The target is an EthD family reductase from the Terrabacteria group.

Target sequence: MVKIVAFVRKKDDLTQDAFRAYWQDHHANVVAALPGLRKYVQNPALDMGGRREWPYDGVAELWFDDVDAVRVAFDSEEAARVREDEPNFTKAIDWLLATEFPVMG

Starting nanobody, numbered sequentially along the chain: QVQLVESGGGLVQAGDSLRLSCAASGRTSDILEMGWFRQAPGKERERVASIDSIFARTDYADSVKGRFTISRDNAKRTLYLQMNTLKPEDTAVYYCAALTFDGVEYWGQGTQVTVSS

All structures and binding outcomes here are computed predictions, and none comes from an assay.

## Candidate 1: D30→E/S53→P

With D30→E in the nanobody's CDR1 and S53→P in CDR2, computed binding goes down sharply. In the starting design, D30 forms a salt bridge with the target's R71, and S53 makes a backbone hydrogen bond to the target's R83. After the change, the complex cannot be modelled reliably.

Glutamate keeps the negative charge but reaches farther, while proline restricts the backbone and removes its amide hydrogen. Proline is a plausible culprit, though the pairing prevents assigning blame. The starting design remains the running best.

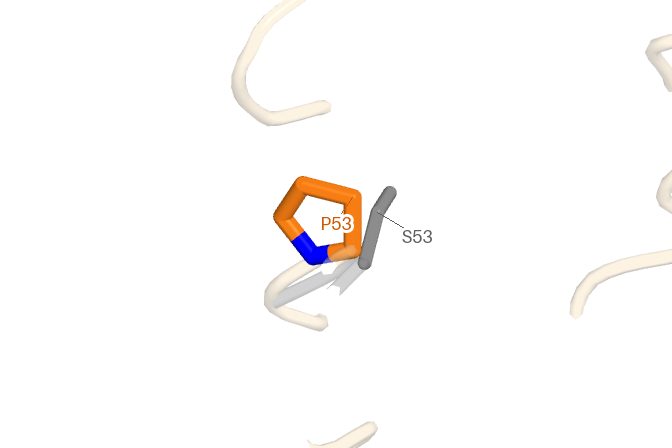
The binder's S53→P substitution, with no target residue near enough to draw; close-ups show the old side chain in gray, the new one in orange and target residues in blue. Dashes in these pictures mark polar contacts in a single prediction; some don't hold up in repeat predictions, and the text doesn't count them.

## Candidate 2: F101→W

F101→W, in CDR3, is predicted to boost binding. Phenylalanine rests against V67, V70 and R71 on a target helix, and tryptophan covers the same residues with a larger ring system, which may suit the valines and the hydrocarbon part of the arginine better.

CDR2 also shifts its contacts: the binder's F55 gains one with the target's F74, while the binder's R57 loses a hydrogen bond to the backbone of target I93. This candidate becomes the running best.

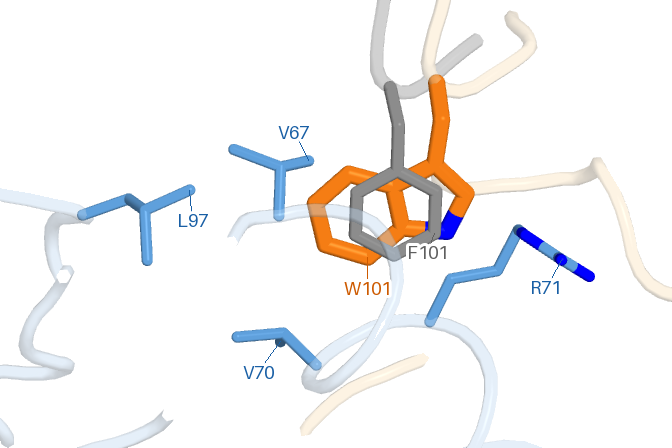
F101→W beside the target's V67, V70, R71 and L97.

## Candidate 3: I54→V

Predicted affinity rises with I54→V in CDR2. Both residues nestle against the target's F74 and W95, and both make a backbone hydrogen bond to its R83, so the contacts do not explain the gain. Valine is a carbon smaller and may simply fit more easily between the aromatic rings. V54 joins W101 in the running best.

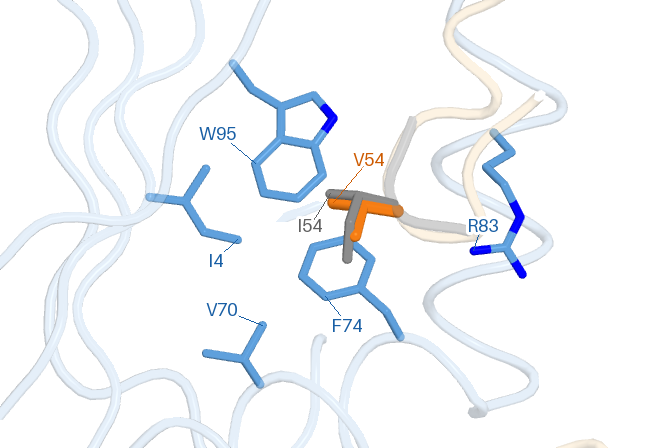
I54→V among the target's I4, V70, F74, R83 and W95.

## Candidate 4: D52→E

Making the CDR2 substitution D52→E leaves computed binding essentially level. Aspartate lies against the target's W95 and hydrogen-bonds to it, and glutamate does both as well. The site seems to accommodate a longer side chain that still ends in a carboxylate, but nothing is gained, so D52 stays.

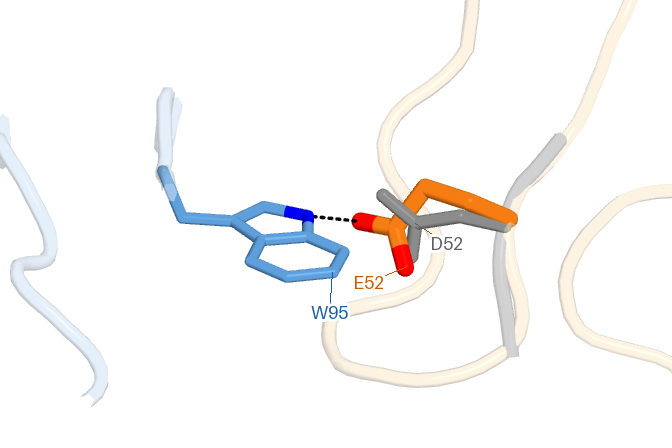
D52→E next to the target's W95.

## Candidate 5: L32→D

The modelled interface deteriorates badly with L32→D in CDR1. Leucine provides a hydrophobic surface for the target's W95, whereas aspartate makes no lasting contact with the target. The binder's W101 now touches W95, and its A56 sits more firmly against target R83, but these additions do not compensate.

A short, charged side chain is probably a poor cover for an indole ring, especially with the acidic D52 already beside that ring. The running best keeps L32.

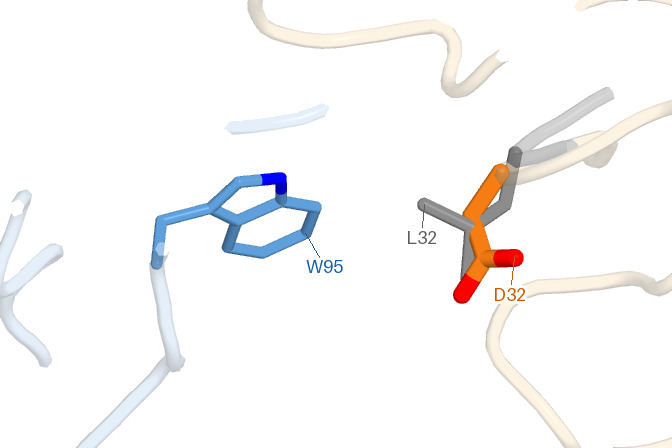
L32→D near the target's W95.

## Candidate 6: F55→R

F55→R, in CDR2, sends predicted affinity steeply down. Phenylalanine reaches into a largely hydrophobic pocket, touching the target's strand residues I4, A6, I93 and W95 and its helix residues F74 and E86. With arginine, no dependable binding arrangement emerges.

Although E86 could in principle pair with a positive charge, most of this pocket is nonpolar. Burying a guanidinium group there is likely costly, as is giving up the phenyl ring. The substitution is dropped.

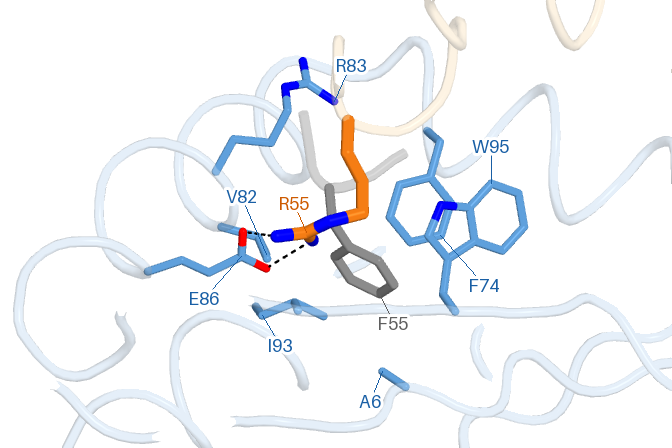
F55→R with the target's A6, F74, V82, R83, E86, I93 and W95.

## Candidate 7: R57→K

Computed binding holds about steady when CDR2 carries R57→K. Arginine forms a salt bridge with the target's D94, and lysine preserves it while also resting against that residue. The two positive side chains appear interchangeable here, and the running best retains R57.

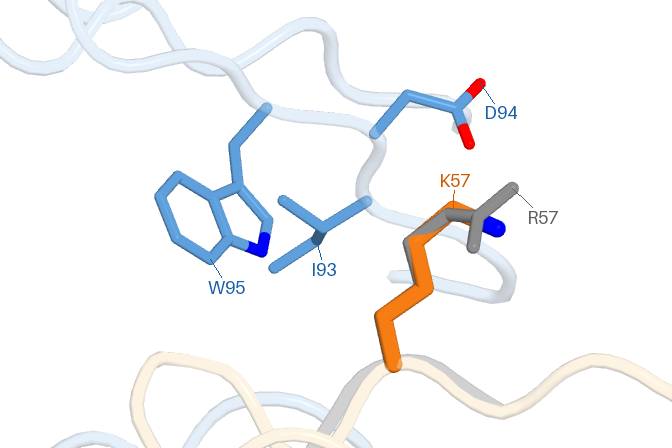
R57→K alongside the target's I93, D94 and W95.

## Candidate 8: W101→Y

W101→Y in CDR3 is predicted to diminish binding. Tyrosine meets the same target residues as tryptophan: V67, V70 and R71. Elsewhere, the binder's F55 loses touch with target F74, and the binder's R57 regains its hydrogen bond to the backbone of target I93.

This reverses the shifts seen in candidate 2. Phenylalanine and tyrosine thus give the same pattern, which suggests that tryptophan's larger ring helps both locally and through the way CDR2 seats itself. W101 is kept.

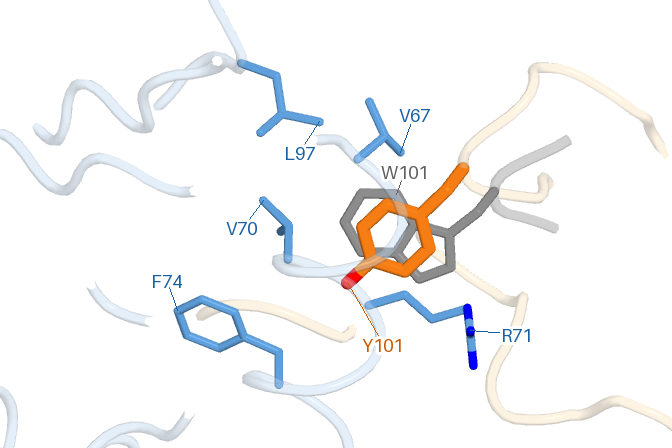
W101→Y against the target's V67, V70, R71, F74 and L97.

## Candidate 9: D52→L

A large fall in predicted affinity follows D52→L in CDR2. Aspartate both touches the target's W95 and hydrogen-bonds to it, but the leucine variant cannot be placed on the target with any certainty.

Leucine might look like a natural neighbor for tryptophan, yet its side chain cannot accept a hydrogen bond. Since glutamate is tolerated, the carboxylate is probably what matters, whether for engaging W95 or for supporting the loop's shape. The running best is unchanged.

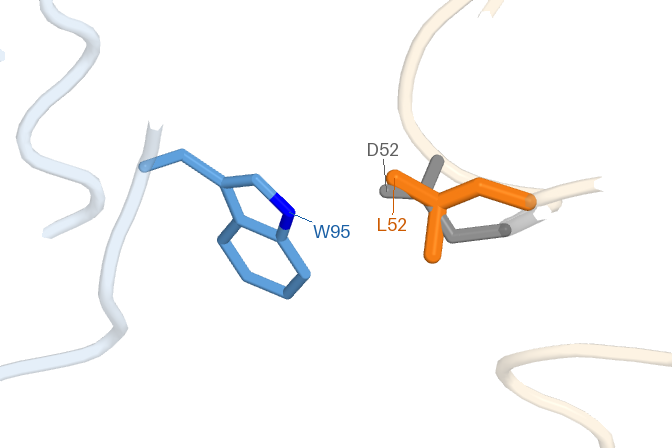
D52→L beside the target's W95.

## Candidate 10: V54→I/A56→S

Combining V54→I/A56→S in CDR2 makes computed binding go down. Isoleucine keeps valine's contacts with the target's F74 and W95, but the backbone hydrogen bond from this position to target R83 disappears. Serine at 56, like alanine, only grazes R83.

The result agrees with the preference for valine in candidate 3. However, isoleucine did make that hydrogen bond earlier, so its loss cannot be pinned on isoleucine alone, and serine may contribute. Neither substitution is carried forward.

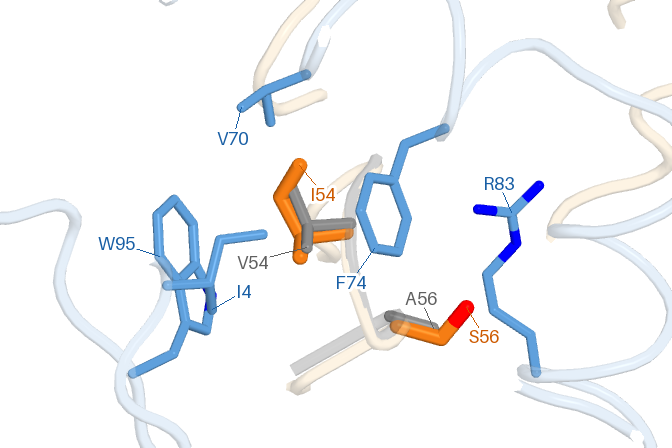
V54→I/A56→S with the target's I4, V70, F74, R83 and W95.

## Candidate 11: L32→Y

The modelled interface is neither clearly better nor worse with L32→Y in CDR1. Tyrosine takes over leucine's contact with the target's W95, and the binder's S29 gains a hydrogen bond to target R71, without an evident net benefit.

Taken with the aspartate result, this suggests that position 32 needs a sizeable nonpolar surface, which can be aliphatic or aromatic. L32 remains in the running best.

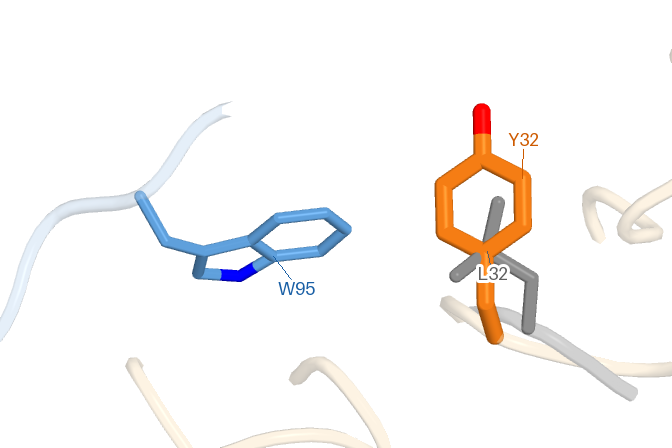
L32→Y next to the target's W95.

## Candidate 12: A56→D/R57→Q

With A56→D/R57→Q in CDR2, the modelled interface improves. Where alanine only brushes the target's R83, aspartate lies against it and forms a salt bridge. Glutamine at 57 gives up arginine's salt bridge with target D94, but it hydrogen-bonds to target E86 and to the backbone of target I93, and it also leans on I93.

The chemistry is complementary at both positions: an acid faces a target arginine, and a neutral amide finds hydrogen-bond partners at the rim of the pocket holding F55. Neither substitution is tested alone, so the credit belongs to the pair. Both enter the running best, alongside V54 and W101.

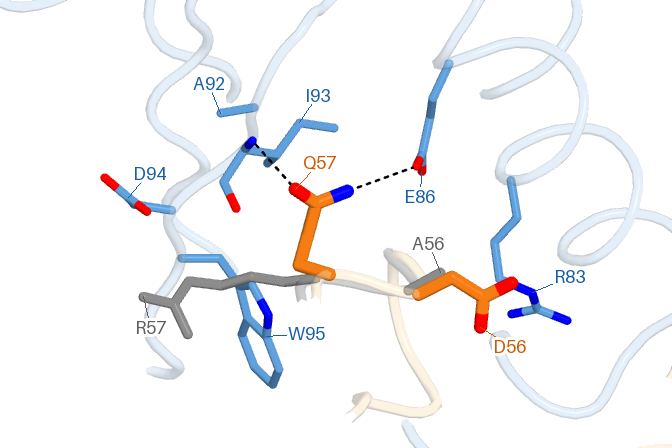
A56→D/R57→Q with the target's R83, E86, A92, I93, D94 and W95.

## Candidate 13: F55→R

F55→R, now flanked in CDR2 by V54 and the new D56, is predicted to diminish binding severely. Phenylalanine still fills the pocket formed by the target's I4, A6, F74, E86, I93 and W95, and the arginine variant again yields no trustworthy model of the complex.

The new polar contacts next door do not rescue it, which strengthens the inference that this pocket needs a hydrophobic occupant. F55 stays.

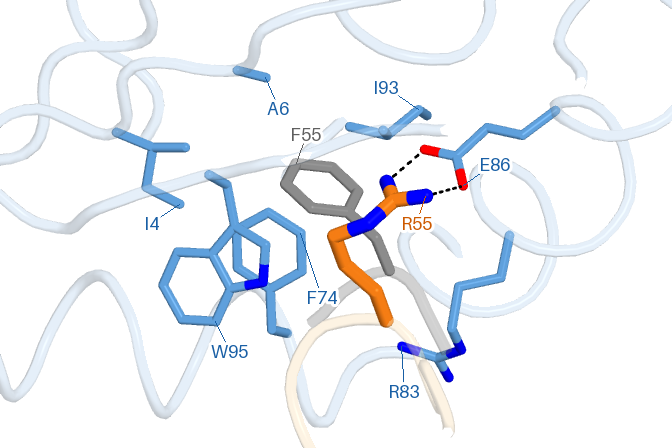
F55→R among the target's I4, A6, F74, R83, E86, I93 and W95.

## Candidate 14: S53→A/W101→E

Predicted affinity plunges when S53→A in CDR2 is paired with W101→E in CDR3. Beforehand, S53 makes its backbone hydrogen bond to target R83, and W101 covers target V67, V70 and R71. Afterwards, the nanobody's position on the target is too uncertain to read contacts from.

Alanine can in principle keep a backbone bond, whereas glutamate replaces a broad ring with a charge beside valines, even if R71 is nearby. That makes W101→E the likelier cause, although the pair does not isolate it. Both are discarded.

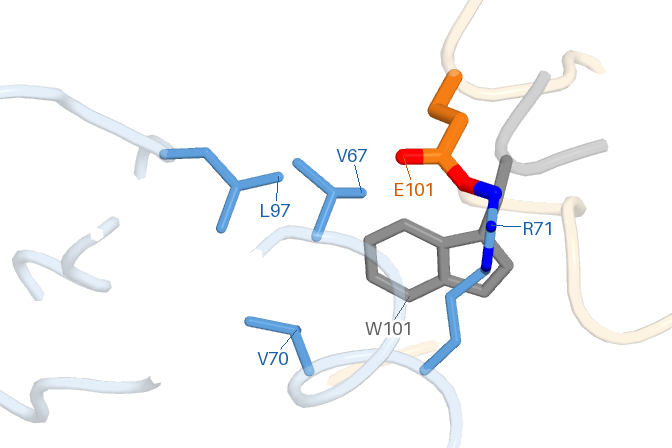
W101→E near the target's V67, V70, R71 and L97.

## Candidate 15: L99→R

L99→R in CDR3 makes little difference to computed binding. Neither leucine nor arginine stays in contact with the target, which probably explains why such a large chemical change matters so little. Belonging to a CDR does not guarantee a place at the interface. The running best keeps L99.

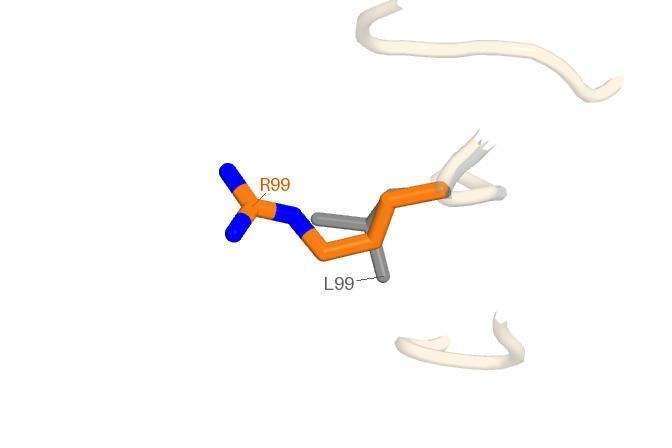
L99→R, with no target residue near enough to draw.

## Candidate 16: S53→Y

Predicted affinity stays about where it is with S53→Y in CDR2. Tyrosine keeps serine's backbone hydrogen bond to the target's R83 and adds no contact of its own.

This position appears to work through its main chain, leaving room for a much larger side chain. That fits the suspicions about proline in candidate 1 and glutamate in candidate 14, without proving either. S53 is retained.

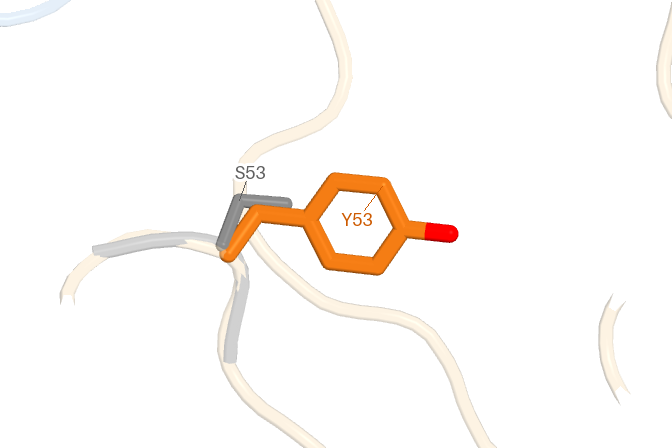
S53→Y, with no target residue close enough to appear.

## The final design

The best design overall is candidate 12, which carries I54→V/A56→D/R57→Q/F101→W. Its computed binding is far above that of the starting nanobody, although the predicted interface is only moderately confident.

Final sequence: QVQLVESGGGLVQAGDSLRLSCAASGRTSDILEMGWFRQAPGKERERVASIDSVFDQTDYADSVKGRFTISRDNAKRTLYLQMNTLKPEDTAVYYCAALTWDGVEYWGQGTQVTVSS

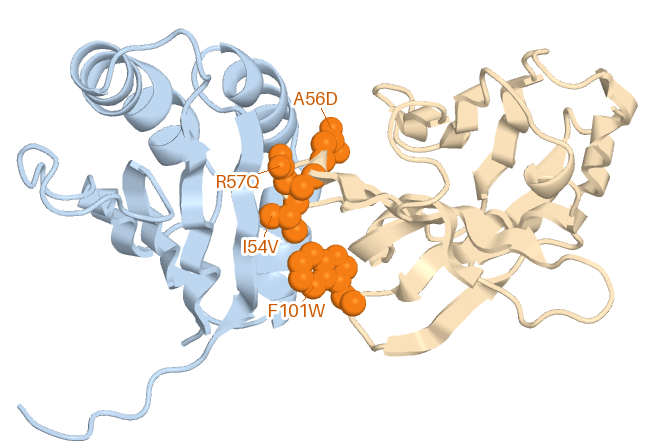
The whole final complex, with the target in pale blue, the binder in pale orange and the side chains that differ from the start as orange spheres.

## What this target wants from a binder

The predictions favor an interface centered on CDR2. The binder's F55 fills the pocket lined by the target's I4, A6, F74, E86, I93 and W95, and valine suits neighboring position 54 better than isoleucine. The target's W95 is best served by a carboxylate at binder position 52 and a substantial nonpolar surface, leucine or tyrosine, at 32. From CDR3, tryptophan at 101 is preferred over phenylalanine or tyrosine for covering the target's V67, V70 and R71.

Around this core, the predictions favor D56 and Q57 together, the acid pairing with target R83 and the amide bonding to target E86 and the I93 backbone. Binder positions 53 and 54 also hold R83 through their main chain, while the side chains at 53 and 99 appear to have some freedom. The framework's K76 hydrogen-bonds to the backbone of target F74, but it and the binder's R72 both lie near the like-charged R83, a possible liability that remains untested.

The changes to avoid, according to the predictions, are arginine at 55, aspartate at 32 and leucine in place of the acid at 52. Proline at 53 and glutamate at 101 are also suspect, though each appears only in combination with another substitution.